# Mutating an antibody Fv against a DUF7660 protein

The target is a DUF7660 domain-containing protein from Eubacteriales, and the sequence here may be a single domain of it. The site is mostly helical, with hydrophobic side chains lying among acidic ones.

Target: MENPVEQINNIANMDDFLNFVVRLAMDSKEHPEEWANTTITDYLGQMASWVDDCSVFDDTVDWEKVDYKTFAKILYMGKIYE

Starting Fv: VH: QVQLQESGPGLVKPSETLSLTCTVSGGSSSISSHMYGWIRQPPGKGLEWIGSINGEGFTGYNPSLKSRVTISVDTSKNQFSLKMNSMTAADTAVYYCARLDHSGDWGSRQRGRLYFGYWGQGTLVTVSS VL: QSALTQPPSVSGAPGQRVAISCTGSSANIGGGNAVHWYQQLPRTAPKLLIYGNSQRASGVPDRFSGSQSGTSASLVITGLQPEDEADYFCQSIDRSLRAIVFGTGTKVTVL

Backbone model:
């Protein structure tokens, strides 16, 4: 999946968010070897772990108000966080 | 096994921008699978975290420094970089790059699991008028 | 003030036990955030010693041990040896400062 951070940063509305989520879902089907977390349990667990481990430093995100960019970032980190 | 090496100028004039690069080598995986950070240590003093980046380019910065710090990654070169604007004598320090690691088991429920598993040798940066 | 405070120095004779405290708050250690420890030999980079409160890094002798209780952590060196003379730093996450924080550092002197 090319330039996921750039795409996430450019999310401005619901349509941009939905496009990202669909691309992430297709990426799991087409490039499963690039996924660190390949079960639903591991994916969801590592999403939670990343939020707990890293949210303290991520000043690009208002953790009191989850927006489309934040949601997309969390979903992406479920793919790669180990 | 993994090795980190800092490179860049050892001398910076006041008000100018520091630019450092860390090259990551060894190990079994690309730079994109890990998080990396910059830490500094003024001579005879303690350690200060500057900021961190993952291979996808997501950054986190020390709030005390963030207004003048930029960290970037070039995965094709296995490198990440630090730029720090408006340098002063107070910024004279040894600058380290390091790889962050954590417990991989999310089921442990341990919090605050990030630590610096591997360090570069450090490079002294002197800010001199 | 530093988020994690350590004694500036501790000392012991070879074979003795020394303990290094790392005193934090509810914003860091007391919030359940793990404590990690680094050894810095003179003129060298820090090296990971203990992670996750009590886990020894690869190659670290079992005379080094870590523990955590309440808002504080402790590094204990038993059977102190001359090569243990170094600076020691604790590290955690501070959720109020929104930063990775290091302790003030402790110089261990072997008498």
């Amino acid at each position: 999946m090319e330039n996921p951070v750039e795409q996430i940063n450019n999310i401005a509305n619901m349509d941009d968010f939905l496009n990202f989520v669909v691309r992430l879902a297709m990426d799991s089907k087409e490039h499963p070897e690039e996924w660190a977390n390949t079960t639903i349990t591991d994916y969801l667990g590592q999403m939670a772990s990343w939020v707990d481990d890293c949210s303290v430093f991520d000043d690009t995100v208002d953790w009191e108000k989850v927006d489309y960019k934040t949601f997309a970032k969390i979903l992406y980190m479920g793919k790669i966080y180990e | 096994q993994v090795q980190l090496q800092e490179s860049g100028p050892g001398l910076v004039k006041p008000s100018e921008t520091l630019s450092l690069t860390c090259t990551v080598s060894g190990g079994s995986s690309s730079i994109s699978s890990h998080m990396y950070g910059w830490i500094r240590q003024p001579p005879g003093k303690g350690l200060e975290w500057i900021g961190s980046i993952n291979g996808e380019g997501f950054t986190g910065y020390n709030p005390s420094l963030k207004s003048r710090v930029t960290i970037s990654v070039d995965t094709s070169k296995n490198q990440f970089s630090l730029k720090m604007n408006s340098m002063t004598a107070a910024d004279t320090a040894v600058y380290y790059c390091a790889r962050l690691d954590h417990s991989g088991d999310w089921g442990s429920r341990q919090r605050g699991r990030l630590y610096f598993g591997y360090w570069g040798q450090g490079t002294l940066v002197t800010v001199s008028s | 003030q530093s988020a994690l405070t350590q004694p500036p120095s501790v000392s012991g004779a070879p074979g003795q036990r020394v303990a290094i405290s790392c005193t934090g708050s509810s914003a860091n250690i007391g919030g359940g955030n793990a404590v990690h420890w680094y050894q810095q030999l003179p003129r060298t980079a820090p090296k990971l010693l203990i992670y996750g409160n009590s886990q020894r890094a690869s190659g670290v002798p079992d005379r080094f041990s870590g523990s955590q209780s309440g808002t504080s952590a402790s590094l204990v060196i038993t059977g102190l040896q001359p090569e243990d003379e170094a600076d020691y730093f604790c590290q955690s996450i501070d959720r109020s400062l929104r930063a990775i924080v290091f302790g003030t550092g402790t110089k261990v002197t072997v008498l």

Numbering is sequential along each chain. Binder residues carry HC or LC for heavy or light chain, and bare residue names belong to the target. All structures and binding changes are computed, reflecting how a model rates each variant's interface, and none is measured.

At the start, CDR-H2 lies against V5, K73, Y76 and I80. CDR-H3 reaches from D52 and D53 to Y81 and E82, while CDR-L3 covers V56 and F57. Each mutant is built on and compared with the working design, the best one so far.

## Around V56, F57 and K73

Mutant 1 combines HC G60S and HC L114Y. The glycine grazes F57, and the leucine rests against D53 and F57. The variant's engagement with the target likely fades. No reliable pose emerges, so contacts cannot explain the result or separate the two mutations.

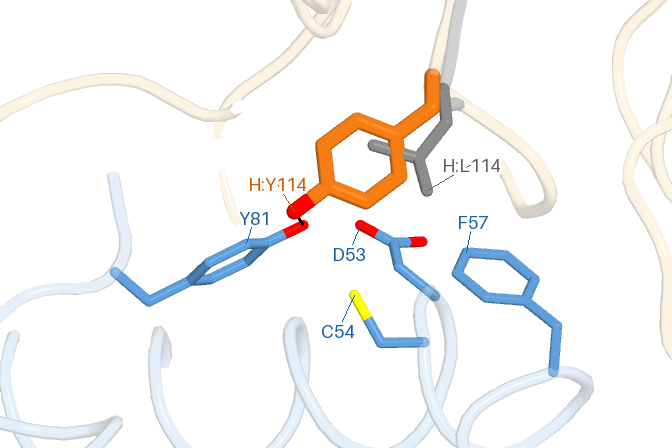
HC L114Y near target D53, C54, F57 and Y81, with the old side chain gray, the new one orange and target residues blue. The close-ups each come from a single predicted structure, whose polar contacts are dashed; only those that persist from model to model count as bonds in the text.

Mutant 2, LC R98L, replaces an arginine that lies against V56 and hydrogen-bonds to the backbone of target D58. The substitution is predicted to be about neutral for affinity. Leucine only brushes V56 and D59, suggesting that the arginine's contacts are dispensable here. The working design keeps arginine.

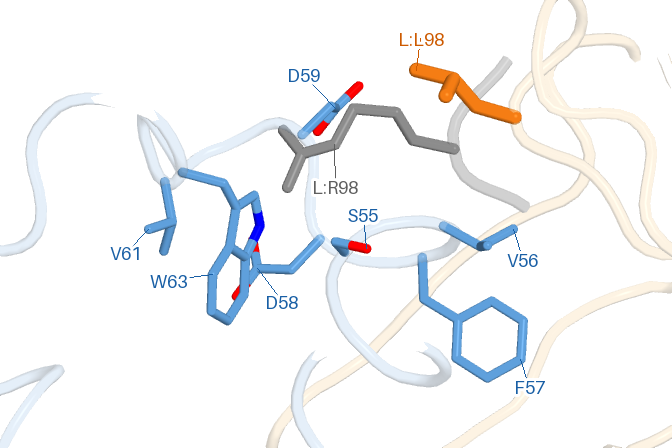
LC R98L near target V56, F57, D58 and D59.

Mutant 3, HC F58D, changes a CDR-H2 phenylalanine that leans on K73. Binding to the target probably improves. The aspartate forms a salt bridge with K73, although the one between HC K66 and D59 is lost. In this pose, a carboxylate seems a better partner for the lysine than an aromatic ring. HC F58D enters the working design.

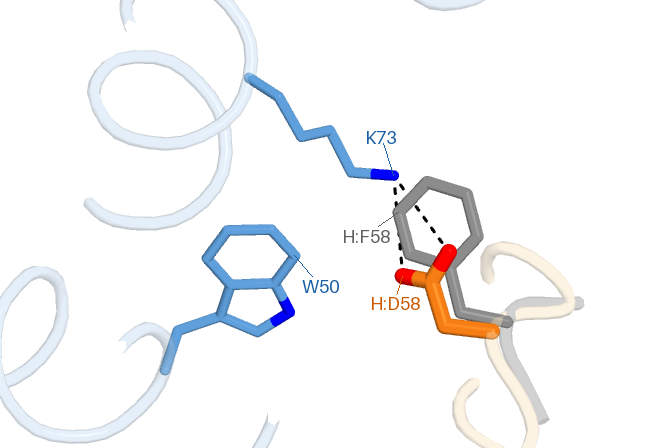
HC F58D near target W50 and K73, with the old binder laid onto the new pose.

Mutant 4 pairs HC D58E with HC R111A, altering the residues that form salt bridges with K73 and D52, respectively. It is predicted to perform worse than the working design. Glutamate still reaches K73 but comes close to the like charge of target D58, and alanine hardly reaches D52. Either the repulsion or the missing salt bridge could be responsible.

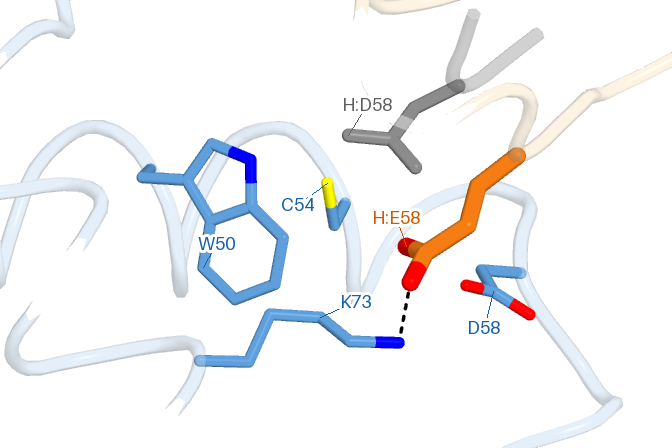
HC D58E near target W50, C54, D58 and K73.

Mutant 5 carries LC I93M and LC R98V. Both original residues touch V56, and the arginine now also contacts D59 and hydrogen-bonds to the S55 and V56 backbone. Under these mutations, the modelled interface becomes much weaker. Methionine keeps the V56 contact, while valine loses the hydrogen bonds and only skims V56. Since LC R98L was tolerated earlier, loss of arginine alone is a doubtful explanation, and the methionine may share the blame.

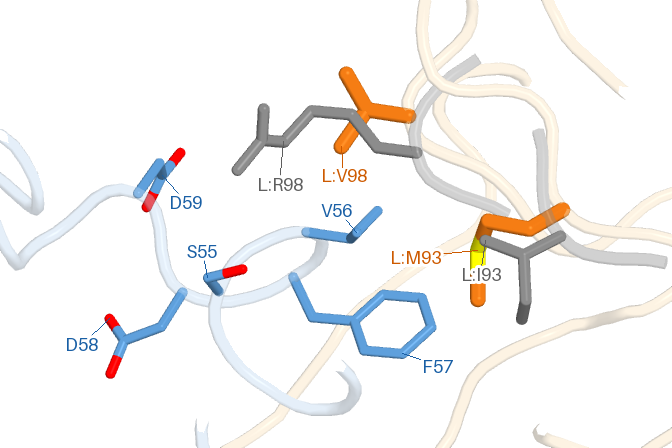
LC R98V and LC I93M near target S55, V56, F57 and D59.

## CDR-H2 and its surroundings

Mutant 6 combines HC N54T and HC G57L. The asparagine makes glancing contact with W50 and M77, and the glycine has no consistent partner. Engagement with the target likely intensifies. Threonine hydrogen-bonds to W50 and nestles against W50, M77 and Y81. Leucine meets V5, K73, Y76 and M77, and its backbone hydrogen-bonds to K73. HC D58 gives up its salt bridge and settles against W50 and C54. Fuller coverage of this largely hydrophobic surface plausibly explains the gain, though neither mutation can take sole credit. Both are carried forward.

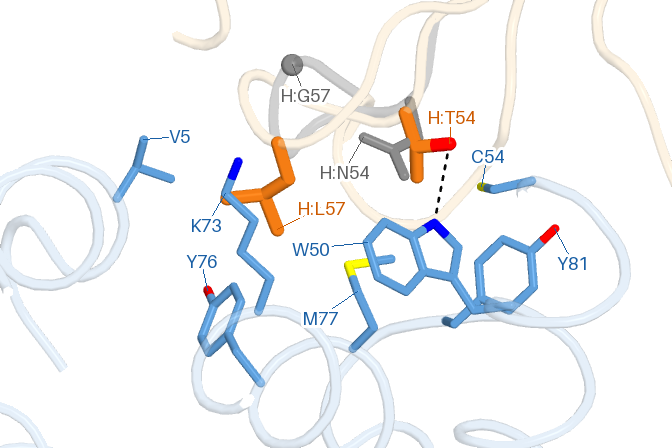
HC G57L and HC N54T near target V5, W50, K73, Y76, M77 and Y81, with the old binder laid onto the new pose.

Mutant 7, HC T54Q, lengthens the residue that hydrogen-bonds to W50 and touches M77 and Y81. The substitution reduces predicted affinity. Glutamine touches the same residues but loses the hydrogen bond, which suggests that the shorter threonine places its polar group better.

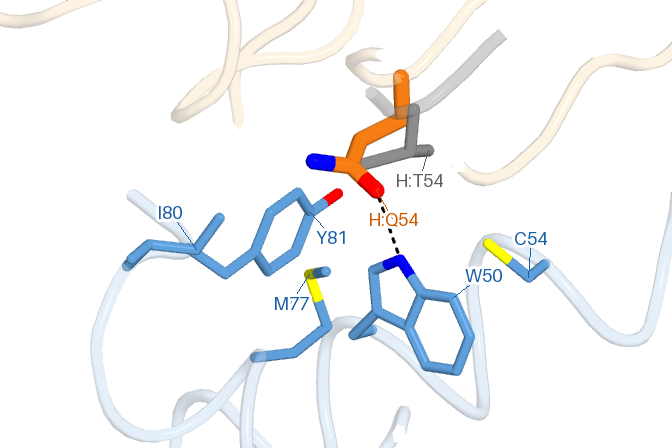
HC T54Q near target W50, M77 and Y81.

Mutant 8, HC D58F, restores phenylalanine where aspartate now rests against W50 and C54. Binding probably persists unchanged. The ring keeps those contacts and adds F57 and target D58. With the K73 salt bridge already gone, aspartate apparently has no special advantage left, but it stays in the working design.

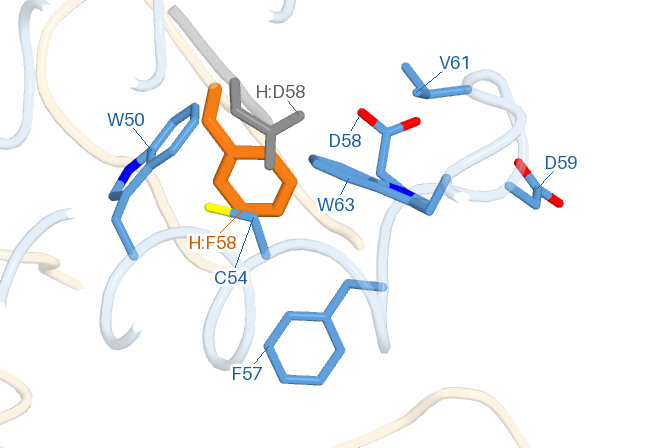
HC D58F near target W50, C54, F57 and D58.

Mutant 9 joins HC T54D to HC T59K. The first threonine sits against W50, M77 and Y81, while the second just reaches target D58. This variant is expected to perform far worse than the working design. Aspartate keeps a hydrogen bond and contact with W50 but loses M77 and Y81, and lysine only grazes F57 and target D58. Placing a charge in a hydrophobic patch is a plausible cost, though the lysine's share is unknown.

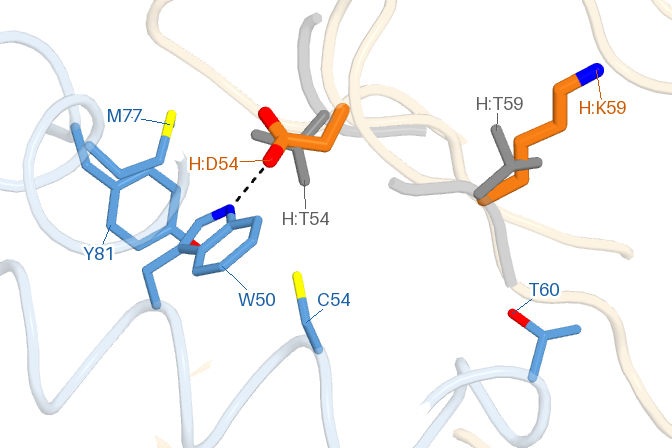
HC T54D and HC T59K near target W50, C54, M77 and Y81.

Mutant 10 combines HC D58E and LC R98I. The aspartate contacts W50 and C54, and the arginine hydrogen-bonds to the S55 and V56 backbone. The interface is predicted to become weaker. Glutamate recovers the K73 salt bridge but again approaches target D58. Isoleucine trades the hydrogen bonds for contact with F57 and D59, and HC T54 slips off M77 and Y81. Any of these changes might contribute, and a bridge to K73 does not appear to offset them.

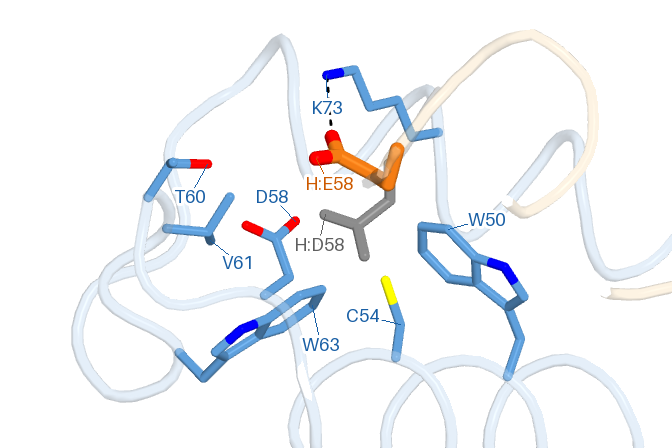
HC D58E near target W50, C54, D58 and K73.

Mutant 11, HC G60L, adds a branched side chain where glycine lightly touches F57. Engagement with the target likely fades sharply. Leucine reaches C54 and F57, but HC T54 loses packing against W50, HC D58 leaves C54, and LC R98 loses its hydrogen bond to S55. The extra bulk seems to push neighbouring residues out of place.

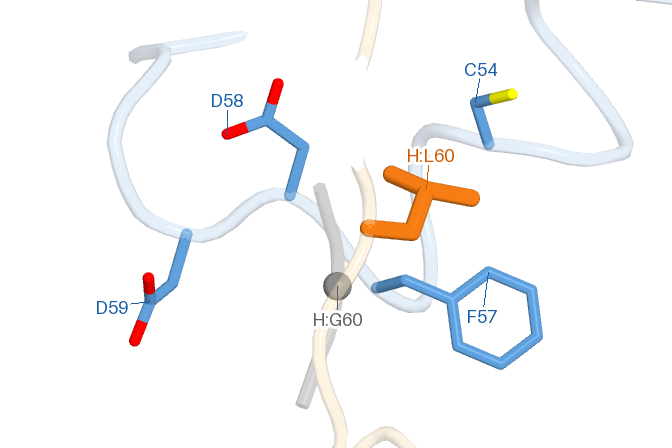
HC G60L near target C54, F57, D58 and D59.

Mutant 12, HC L57R, replaces the leucine lying against V5, K73, Y76 and M77. The substitution is roughly neutral for predicted affinity. Arginine finds no lasting partner, and HC T54 loses its packing contacts. Meanwhile HC E56 moves onto Y76 and M77, and HC M35 meets F57. This rearrangement may compensate, so leucine looks replaceable, although the working design retains it.

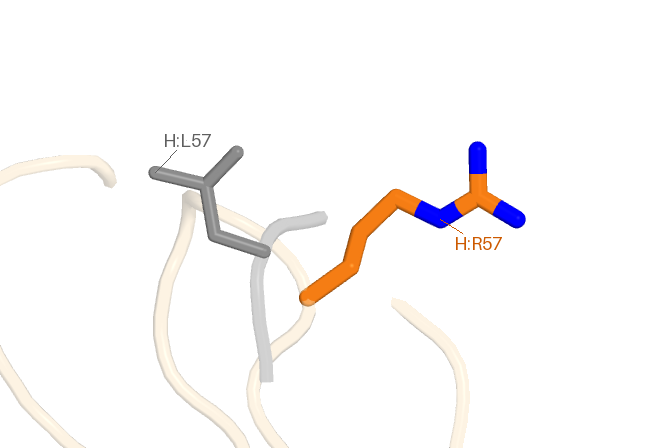
HC L57R, with the old binder laid onto the new pose and no target residue close enough to be drawn.

## The heavy-chain loops from D52 to E82

Mutant 13, HC G112H, changes a CDR-H3 glycine that has no stable contact with the target. Binding probably improves. Histidine hydrogen-bonds to D52 through both backbone and side chain and lies against V56, while HC H102 loses contact with E82. A polar ring seems well suited to a spot where a carboxylate neighbours a hydrophobic side chain. HC G112H joins the working design.

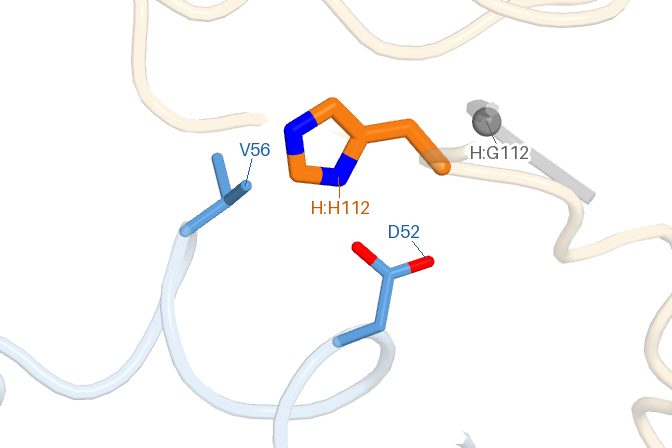
HC G112H near target D52 and V56.

Mutant 14 is HC L114Y alone, at the leucine touching D53 and F57. It is predicted to perform far worse than the working design. Tyrosine touches the same residues, while HC E56 leaves V5 and LC R98 loses its hydrogen bond to S55. The local contacts do not explain so large a drop, but the ring may be too bulky for this position.

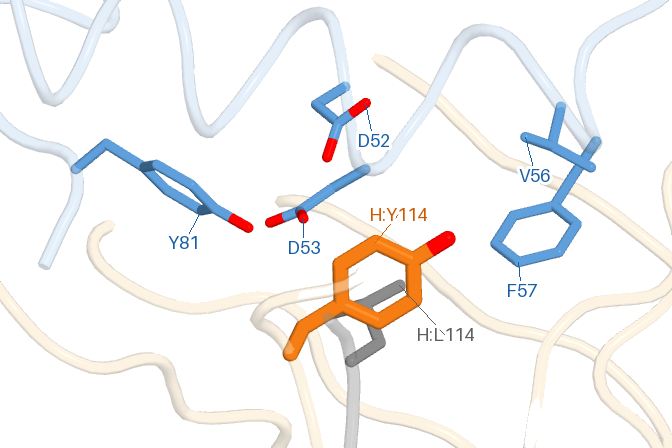
HC L114Y near target D53, V56 and F57.

Mutant 15 puts HC G60L into the current working design, where the glycine still only brushes F57. The modelled interface becomes weaker. Leucine contacts C54, F57 and D59, but HC T54 loses M77 and Y81, and HC M35 loses D53. As before, the new contacts appear to come at the expense of the surrounding fit.

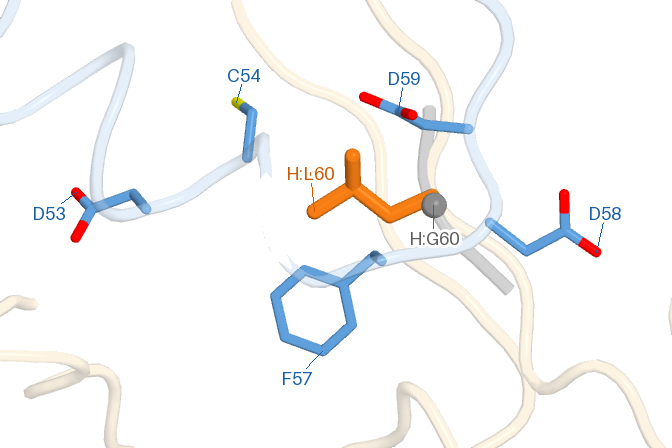
HC G60L near target C54, F57 and D59.

Mutant 16, HC S33W, alters a CDR-H1 serine that hydrogen-bonds to the I80 backbone, touches E82 and shares a backbone hydrogen bond with it. Engagement with the target likely fades. Tryptophan keeps the backbone bond and spreads over E34, A36, I80 and E82. However, the hydrogen bond to I80 disappears, as does the one from HC S29 to E82. A small hydroxyl probably suits the target's C-terminus better than a large ring.

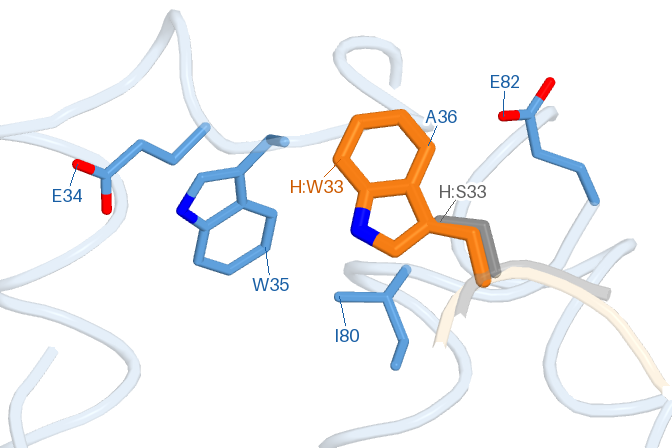
HC S33W near target E34, A36, I80 and E82.

## What the target wants

The best design is mutant 13, carrying HC N54T, HC G57L, HC F58D and HC G112H. It is predicted to bind far better than the starting Fv, and its interface is modelled with confidence.

Final Fv: VH: QVQLQESGPGLVKPSETLSLTCTVSGGSSSISSHMYGWIRQPPGKGLEWIGSITGELDTGYNPSLKSRVTISVDTSKNQFSLKMNSMTAADTAVYYCARLDHSGDWGSRQRHRLYFGYWGQGTLVTVSS VL: QSALTQPPSVSGAPGQRVAISCTGSSANIGGGNAVHWYQQLPRTAPKLLIYGNSQRASGVPDRFSGSQSGTSASLVITGLQPEDEADYFCQSIDRSLRAIVFGTGTKVTVL

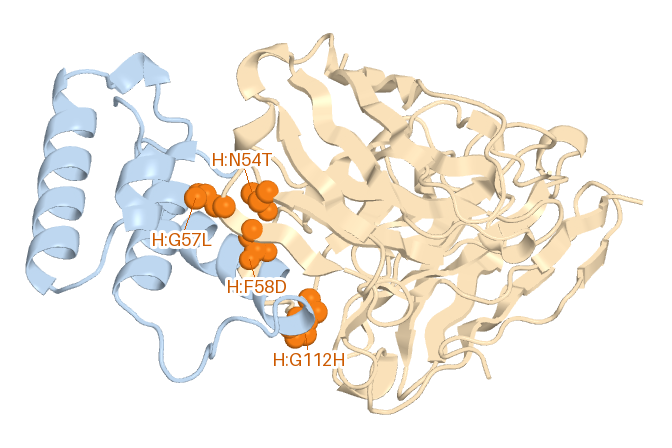
The whole final complex, with the target pale blue, the binder pale orange and side chains that differ from the start as orange spheres.

The predictions favor a compact, uncharged hydrogen-bonding residue, HC T54, against W50, M77 and Y81. Beside it, HC L57 covers V5, K73 and Y76, though arginine is tolerated there. Aspartate at HC 58 helps in the early pose, where it pairs with K73, but phenylalanine does as well once the loop shifts.

Around D52, the favored design offers polar partners: histidine at HC 112, which also touches V56, and a salt bridge from HC R111. V56 and F57 meet hydrophobic side chains from HC W49, HC L114, LC I93 and LC I100. At I80 and E82, the predictions prefer the small hydroxyl of HC S33.

They argue against leucine in place of HC G60, tyrosine at HC 114, tryptophan at HC 33 and glutamine at HC 54. Glutamate at HC 58, aspartate at HC 54 and the loss of HC R111 also fare poorly, but only as parts of double mutants. Overall, the predictions favor side chains that add contacts while leaving the neighbouring fit and hydrogen bonds intact.